The target is the bacterial ribonuclease VapC.

Target sequence: MRRQGQPRGFLLDTDVLINLLKHAPGYRLLSHRYPPALYYASISKKELYGKRGLSGAEAKAIAALLQTLRQVNLDARILECFDTLLRNYHSCGLLKADALIAATAWAKGLMLVTGNVQDFHFIEEIAVVPPADFFKSWGSVQS

Starting nanobody, numbered sequentially along the chain: QVQLQESGGGLVQAGGSLRLSCAASGNVGFLNWYGWYRQAPGKEREFVAAILRSGSTKYADSVKGRFTISRDNAKNTVYLQMNSLKPEDTAVYYCASNWPYYWGQGTQVTVSS

A model of the two together, with the target as the first chain:
Amino acid sequence: MRRQGQPRGFLLDTDVLINLLKHAPGYRLLSHRYPPALYYASISKKELYGKRGLSGAEAKAIAALLQTLRQVNLDARILECFDTLLRNYHSCGLLKADALIAATAWAKGLMLVTGNVQDFHFIEEIAVVPPADFFKSWGSVQS
Amino acid sequence: QVQLQESGGGLVQAGGSLRLSCAASGNVGFLNWYGWYRQAPGKEREFVAAILRSGSTKYADSVKGRFTISRDNAKNTVYLQMNSLKPEDTAVYYCASNWPYYWGQGTQVTVSS
Repeated sequence: MRRQGQPRGFLLDTDVLINLLKHAPGYRLLSHRYPPALYYASISKKELYGKRGLSGAEAKAIAALLQTLRQVNLDARILECFDTLLRNYHSCGLLKADALIAATAWAKGLMLVTGNVQDFHFIEEIAVVPPADFFKSWGSVQS
Repeated sequence: QVQLQESGGGLVQAGGSLRLSCAASGNVGFLNWYGWYRQAPGKEREFVAAILRSGSTKYADSVKGRFTISRDNAKNTVYLQMNSLKPEDTAVYYCASNWPYYWGQGTQVTVSS
């Protein structure tokens, strides 16, 4: 059970990280006196660096972004959650990569920020928020 | 954008009942759980009750057996039935969703002795 007003932190799905790297409209990490903790899963790091034709400049940009965020490494609890989610949501078309992202969010008590809300919203163990809502909300607090 | 609007608050005598409603509007299809929180003057906001998409419910110990949370999916509305009200239940009640990321404006409940 999360306390009023703030989740423990946010897990940024791979699509969000990509859009941050591209400086997509509305994708801006905010300077804040007390910012929420922002995380990424190790599988998202692997996906970013696994881009076909990745340049040295792109690799440097990825490293710079990820240094501002906290990595969540796989552990036994995440793997336990992963197996549970696959078992419970197989019939919903849950893909293994998405199950691992969701399991990471569940195991660590994080809210998942993703543009692919339809791939996750049926998973009751986690909460999702679209990037438009996420960045708009934190932008307002900055002002 | 998600909007949550509470209604049904008011003044009631101790032992009485009230039913709060929370109407959700906007792009709400991704919301998979709703909750009620309350804040009495000079106190921190506290959890009251929650309901998941599956219909599973959770309650704070202080309200178990007296309050019932329910939802009407067709209306995108969540209800809090509050029975056997006590003066200690006096607070502003807030509807919340998705690990309470989205909040309503609140509705006042006042229980007189």

All structures and binding effects here are predicted by computation, and none is an experimental measurement.

The first step, Pro100 to Asn in the nanobody's CDR3, appears beneficial to predicted binding. The proline only grazes the target's Arg3 and Gly5, whereas the asparagine rests against its Gln6, and the nanobody's Trp33 also reaches target Met1. A less rigid loop may settle more easily beside the target's N-terminal segment. This variant becomes the current lead.

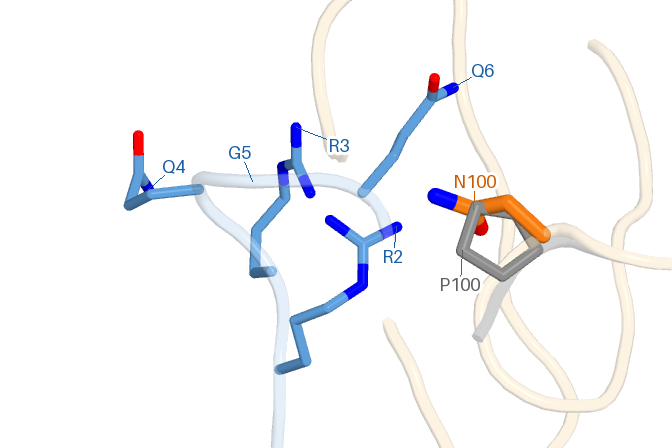
Pro100 to Asn beside target Arg3, Gly5 and Gln6, with the old side chain gray, the new one orange and target residues blue. The close-ups each come from a single predicted structure, whose polar contacts are dashed; the discussion ignores those that don't recur across predictions.

Relative to the current lead, Asn98 to Val in CDR3 is predicted to strongly disfavor complex formation. The asparagine lies against target Ala127 and hydrogen bonds to the backbone of Val128, in the same strand. With valine, no reliable binding arrangement emerges, plausibly because its nonpolar side chain cannot supply that bond. Asn98 stays.

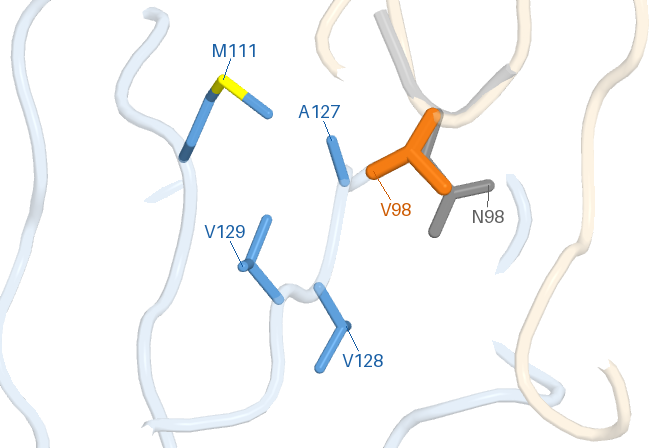
Asn98 to Val near target Ala127, Val128 and Val129.

Grafting Tyr102 to Arg onto the current lead greatly loosens its modelled grip. This CDR3 tyrosine both leans on and hydrogen bonds to Asp133, in a target helix. Arginine could in principle pair with that acid, yet the variant cannot be placed on the target with any certainty. The ring's shape may matter more than charge, and the tyrosine is kept.

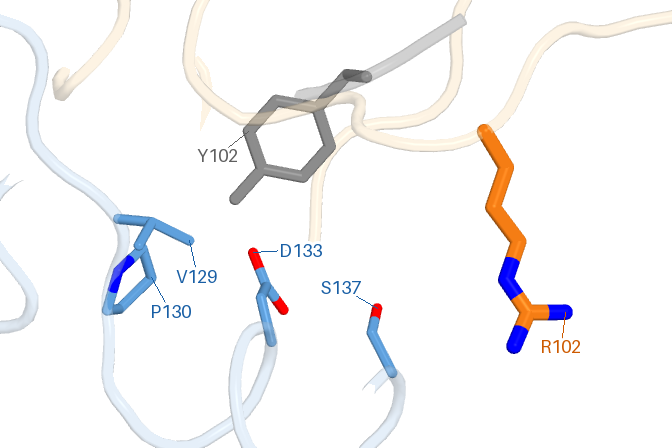
Tyr102 to Arg, laid onto the earlier design's pose, near target Pro130 and Asp133.

Phe30 to Trp in CDR1, together with Lys58 to Arg in CDR2, appears detrimental to predicted binding. The tryptophan keeps the phenylalanine's hydrophobic contacts with target Val117, Val128 and Pro130 and adds Val129. The arginine only brushes target Met1, against which the lysine rests. Either substitution could be responsible, and neither is carried forward.

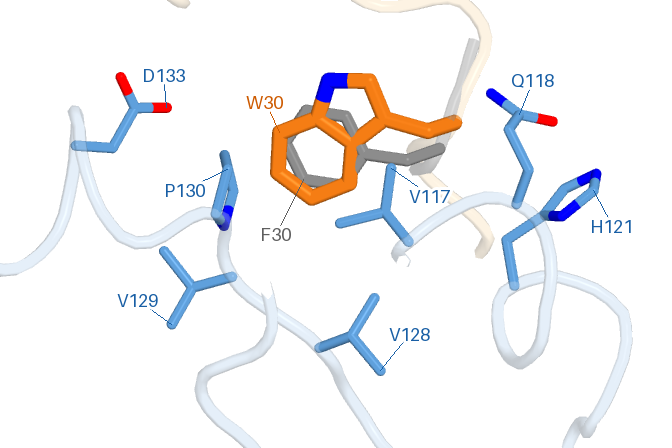
Phe30 to Trp among target Val117, Val128, Val129 and Pro130.

The next step combines Gly29 to Phe in CDR1, Leu52 to Met in CDR2 and Tyr101 to Leu in CDR3, which in the model seem to disfavor complex formation. Phe29 gains contact with the target's Val117, Gln118 and His121, while Met52 meets its Glu124 just as the leucine does. Leu101 retains target Met111 and Val129 but gives up the tyrosine's contact with Phe10 and its hydrogen bonds to Ser137 and the backbone of Asp133 and Phe134. That loss is a plausible cause, though this step cannot isolate it. The current lead stands.

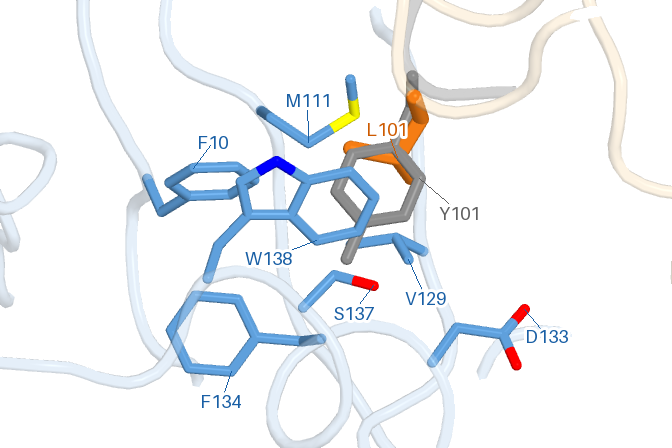
Tyr101 to Leu beside target Phe10, Met111, Val129, Asp133 and Ser137.

Introducing Trp99 to Arg into CDR3 improves the current lead's predicted grip. The tryptophan spreads over the target's Arg2, Pro7, Gly109 to Met111, Ile126 and Ala127. The arginine keeps only Ile126 and Ala127 of these, but hydrogen bonds to the backbone of target Glu124 and Glu125. Well-placed hydrogen bond donors seem to be worth more here than broad coverage. Arg99 joins the current lead.

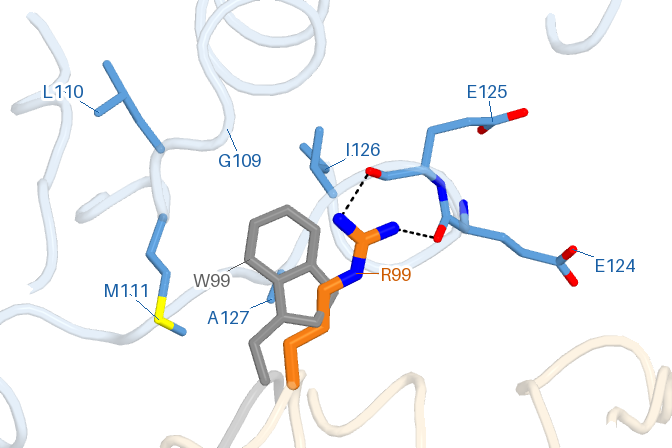
Trp99 to Arg near target Met111 and the stretch from Glu124 to Ala127.

Asn98 to Tyr appears highly detrimental to computed binding. The asparagine's hydrogen bond to the backbone of target Val128 is again at stake, and no dependable complex is found. Since valine fares similarly, this CDR3 position probably needs a compact polar group that can reach the strand's backbone. The substitution is dropped.

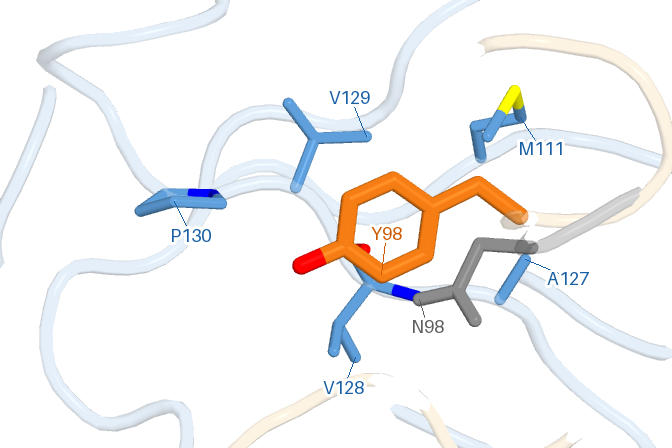
Asn98 to Tyr, laid onto the earlier design's pose, near target Ala127 and Val128.

Compared with the current lead, Phe30 to Leu, Arg99 to His and Tyr101 to Ser together are expected to strongly disfavor complex formation. They remove the aromatic rings facing the target's Val117 and Phe10 patches, along with the arginine that bonds to its backbone. The model offers no trustworthy placement, so the damage cannot be divided among them. None is retained.

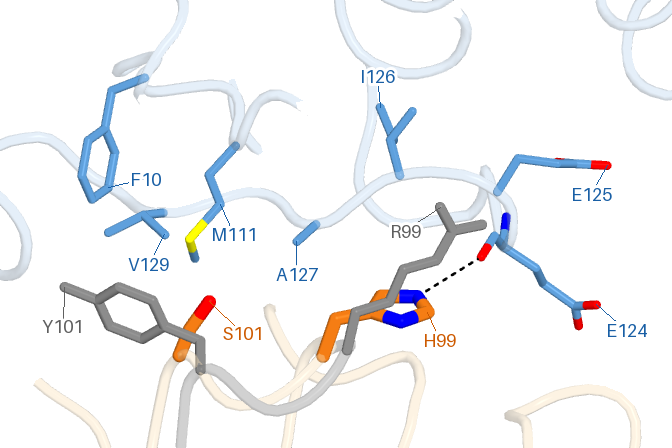
Arg99 to His and Tyr101 to Ser near target Phe10, Met111, Glu124 and Val129.

Grafting Asn100 to Gly and Tyr101 to Phe onto the current lead tightens its predicted hold. Asn100 has no lasting target contact in this lead, and glycine merely skims target Gly5 and Pro7. Phe101 loses the tyrosine's hydrogen bonds but nestles among target Phe10, Met111, Val129, Asp133 and Phe134, so the hydroxyl seems dispensable. The nanobody's Arg99 also loses its bond to target Glu125. The gain could come from a more flexible loop, a better-seated ring or both, and both substitutions are carried forward.

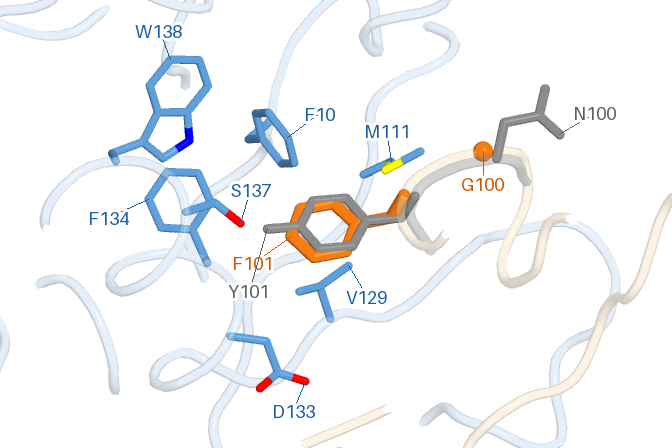
Asn100 to Gly and Tyr101 to Phe, with target Phe10, Met111, Val129, Asp133 and Phe134.

Leu52 to Phe in CDR2 appears inconsequential for predicted binding. Both side chains lie against Glu124 in a target loop, and the larger ring finds no new partner. The current lead keeps its leucine.

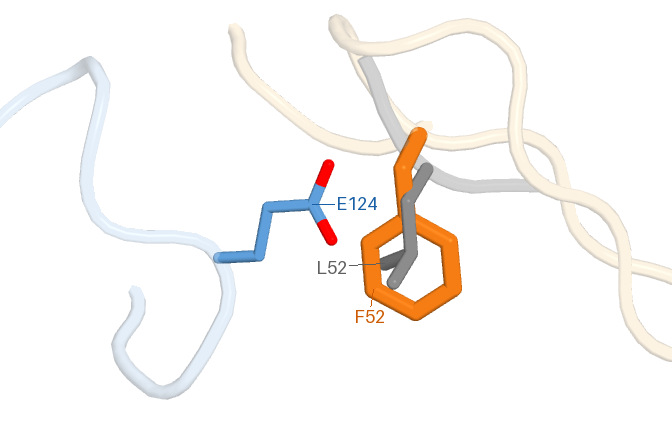
Leu52 to Phe beside target Glu124.

Relative to the current lead, Phe101 to Leu seems to strongly disfavor the modelled complex. Leucine still touches target Met111 and Val129 but loses Phe10, Asp133 and Phe134. Made alone, this substitution suggests that being hydrophobic is not enough, and that the site needs the reach and flat face of an aromatic ring. Phe101 stays.

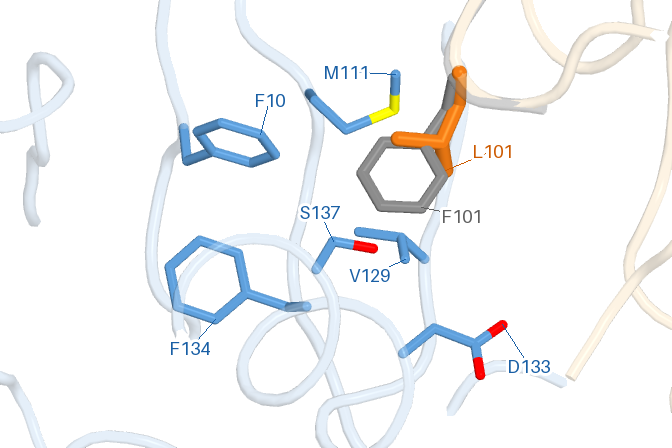
Phe101 to Leu among target Phe10, Met111, Val129 and Phe134.

Placing Asn32 to Arg in CDR1 greatly weakens the current lead's computed grip. The asparagine hydrogen bonds to the backbone of target His121, Ile123 and Ile126, and with arginine no credible complex is obtained. A short amide can both donate and accept hydrogen bonds at close range, while arginine is probably too long for this loop. Asn32 is kept.

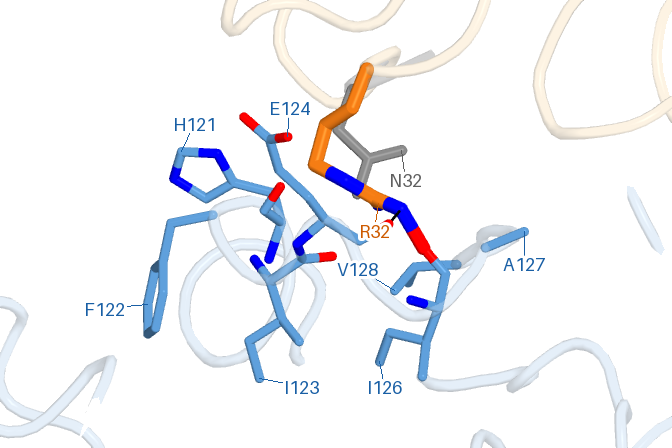
Asn32 to Arg near target His121, Ile123 and Ile126.

Arg99 to Ile appears very detrimental to predicted binding. Isoleucine keeps the contact with target Ala127 and adds one with Arg2, but loses the hydrogen bond to the Glu124 backbone. As with tryptophan, nonpolar contact seems a poor replacement for that bond. The arginine remains.

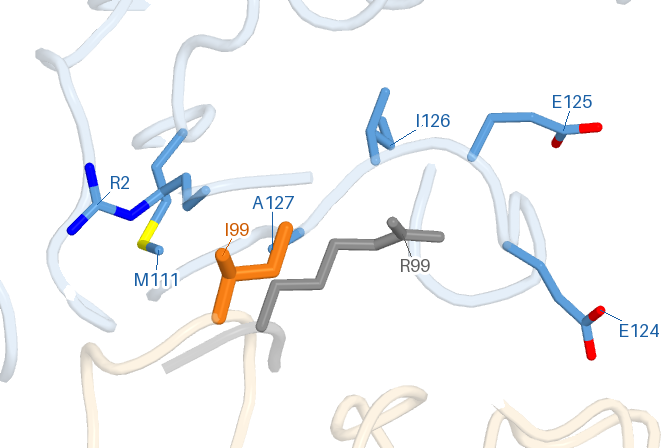
Arg99 to Ile near target Arg2, Glu124 and Ala127.

Against the current lead, Leu52 to Phe, Ser56 to Arg and Lys58 to Glu, all in CDR2, are predicted to favor complex formation. Arg56 forms a salt bridge with target Glu124, where the serine has no persistent contact. Phe52 still rests on that glutamate, although the nanobody's Ser54 loses its backbone hydrogen bond to it. Neither residue at position 58 steadily engages the target. Phe52 alone makes little difference, so the salt bridge is the likeliest explanation, though it is not isolated. All three enter the current lead.

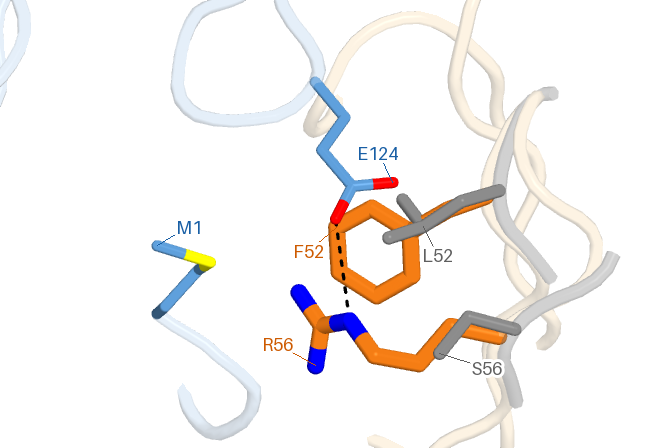
Leu52 to Phe and Ser56 to Arg, with target Met1 and Glu124.

Grafting Arg99 to Glu onto the current lead loosens its expected grip. The glutamate stays against target Ala127 and forms a salt bridge with Arg2, while the nanobody's Glu58 gains one with target Arg3. These pairings apparently do not make up for the lost hydrogen bond to the target's Glu124 backbone, whose carbonyl needs a donor. Arg99 is retained.

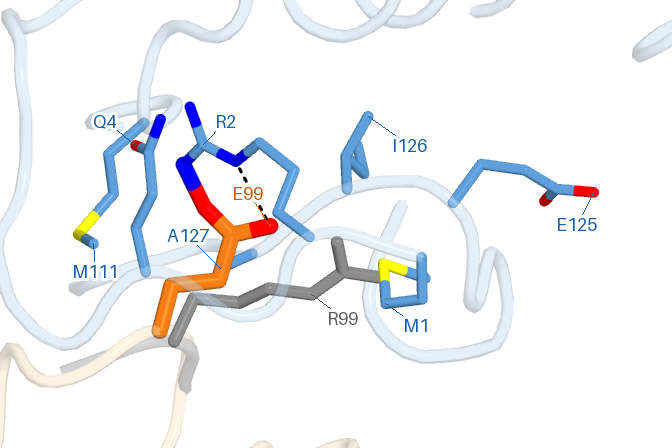
Arg99 to Glu near target Arg2, Glu125 and Ala127.

The best design overall carries Leu52 to Phe, Ser56 to Arg, Lys58 to Glu, Trp99 to Arg, Pro100 to Gly and Tyr101 to Phe. It is predicted to bind far better than the starting nanobody, with a confidently modelled interface.

Final sequence: QVQLQESGGGLVQAGGSLRLSCAASGNVGFLNWYGWYRQAPGKEREFVAAIFRSGRTEYADSVKGRFTISRDNAKNTVYLQMNSLKPEDTAVYYCASNRGFYWGQGTQVTVSS

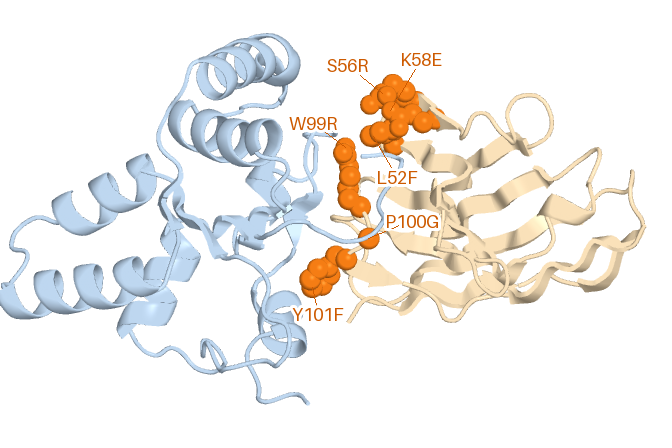
The whole final complex, with the target pale blue, the nanobody pale orange and side chains that differ from the start as orange spheres.

The predictions favor a binder that hydrogen bonds to the target's backbone between His121 and Val128, using short amides at nanobody positions 32 and 98 and arginine at 99. They favor aromatic rings nearby: Phe101 in the target's Phe10, Met111, Val129 and Phe134 patch, Tyr102 against its Asp133, and Phe30 on its Val117, Val128 and Pro130. Target Glu124 appears to welcome a positive partner such as Arg56, while nanobody position 52 accepts leucine or phenylalanine and position 100 does well without proline. They argue against replacing either asparagine with the bulky or nonpolar residues tried, putting leucine at 101 or arginine at 102, and trading Arg99's bond to the target backbone for nonpolar contact or a salt bridge to the target's N-terminal segment.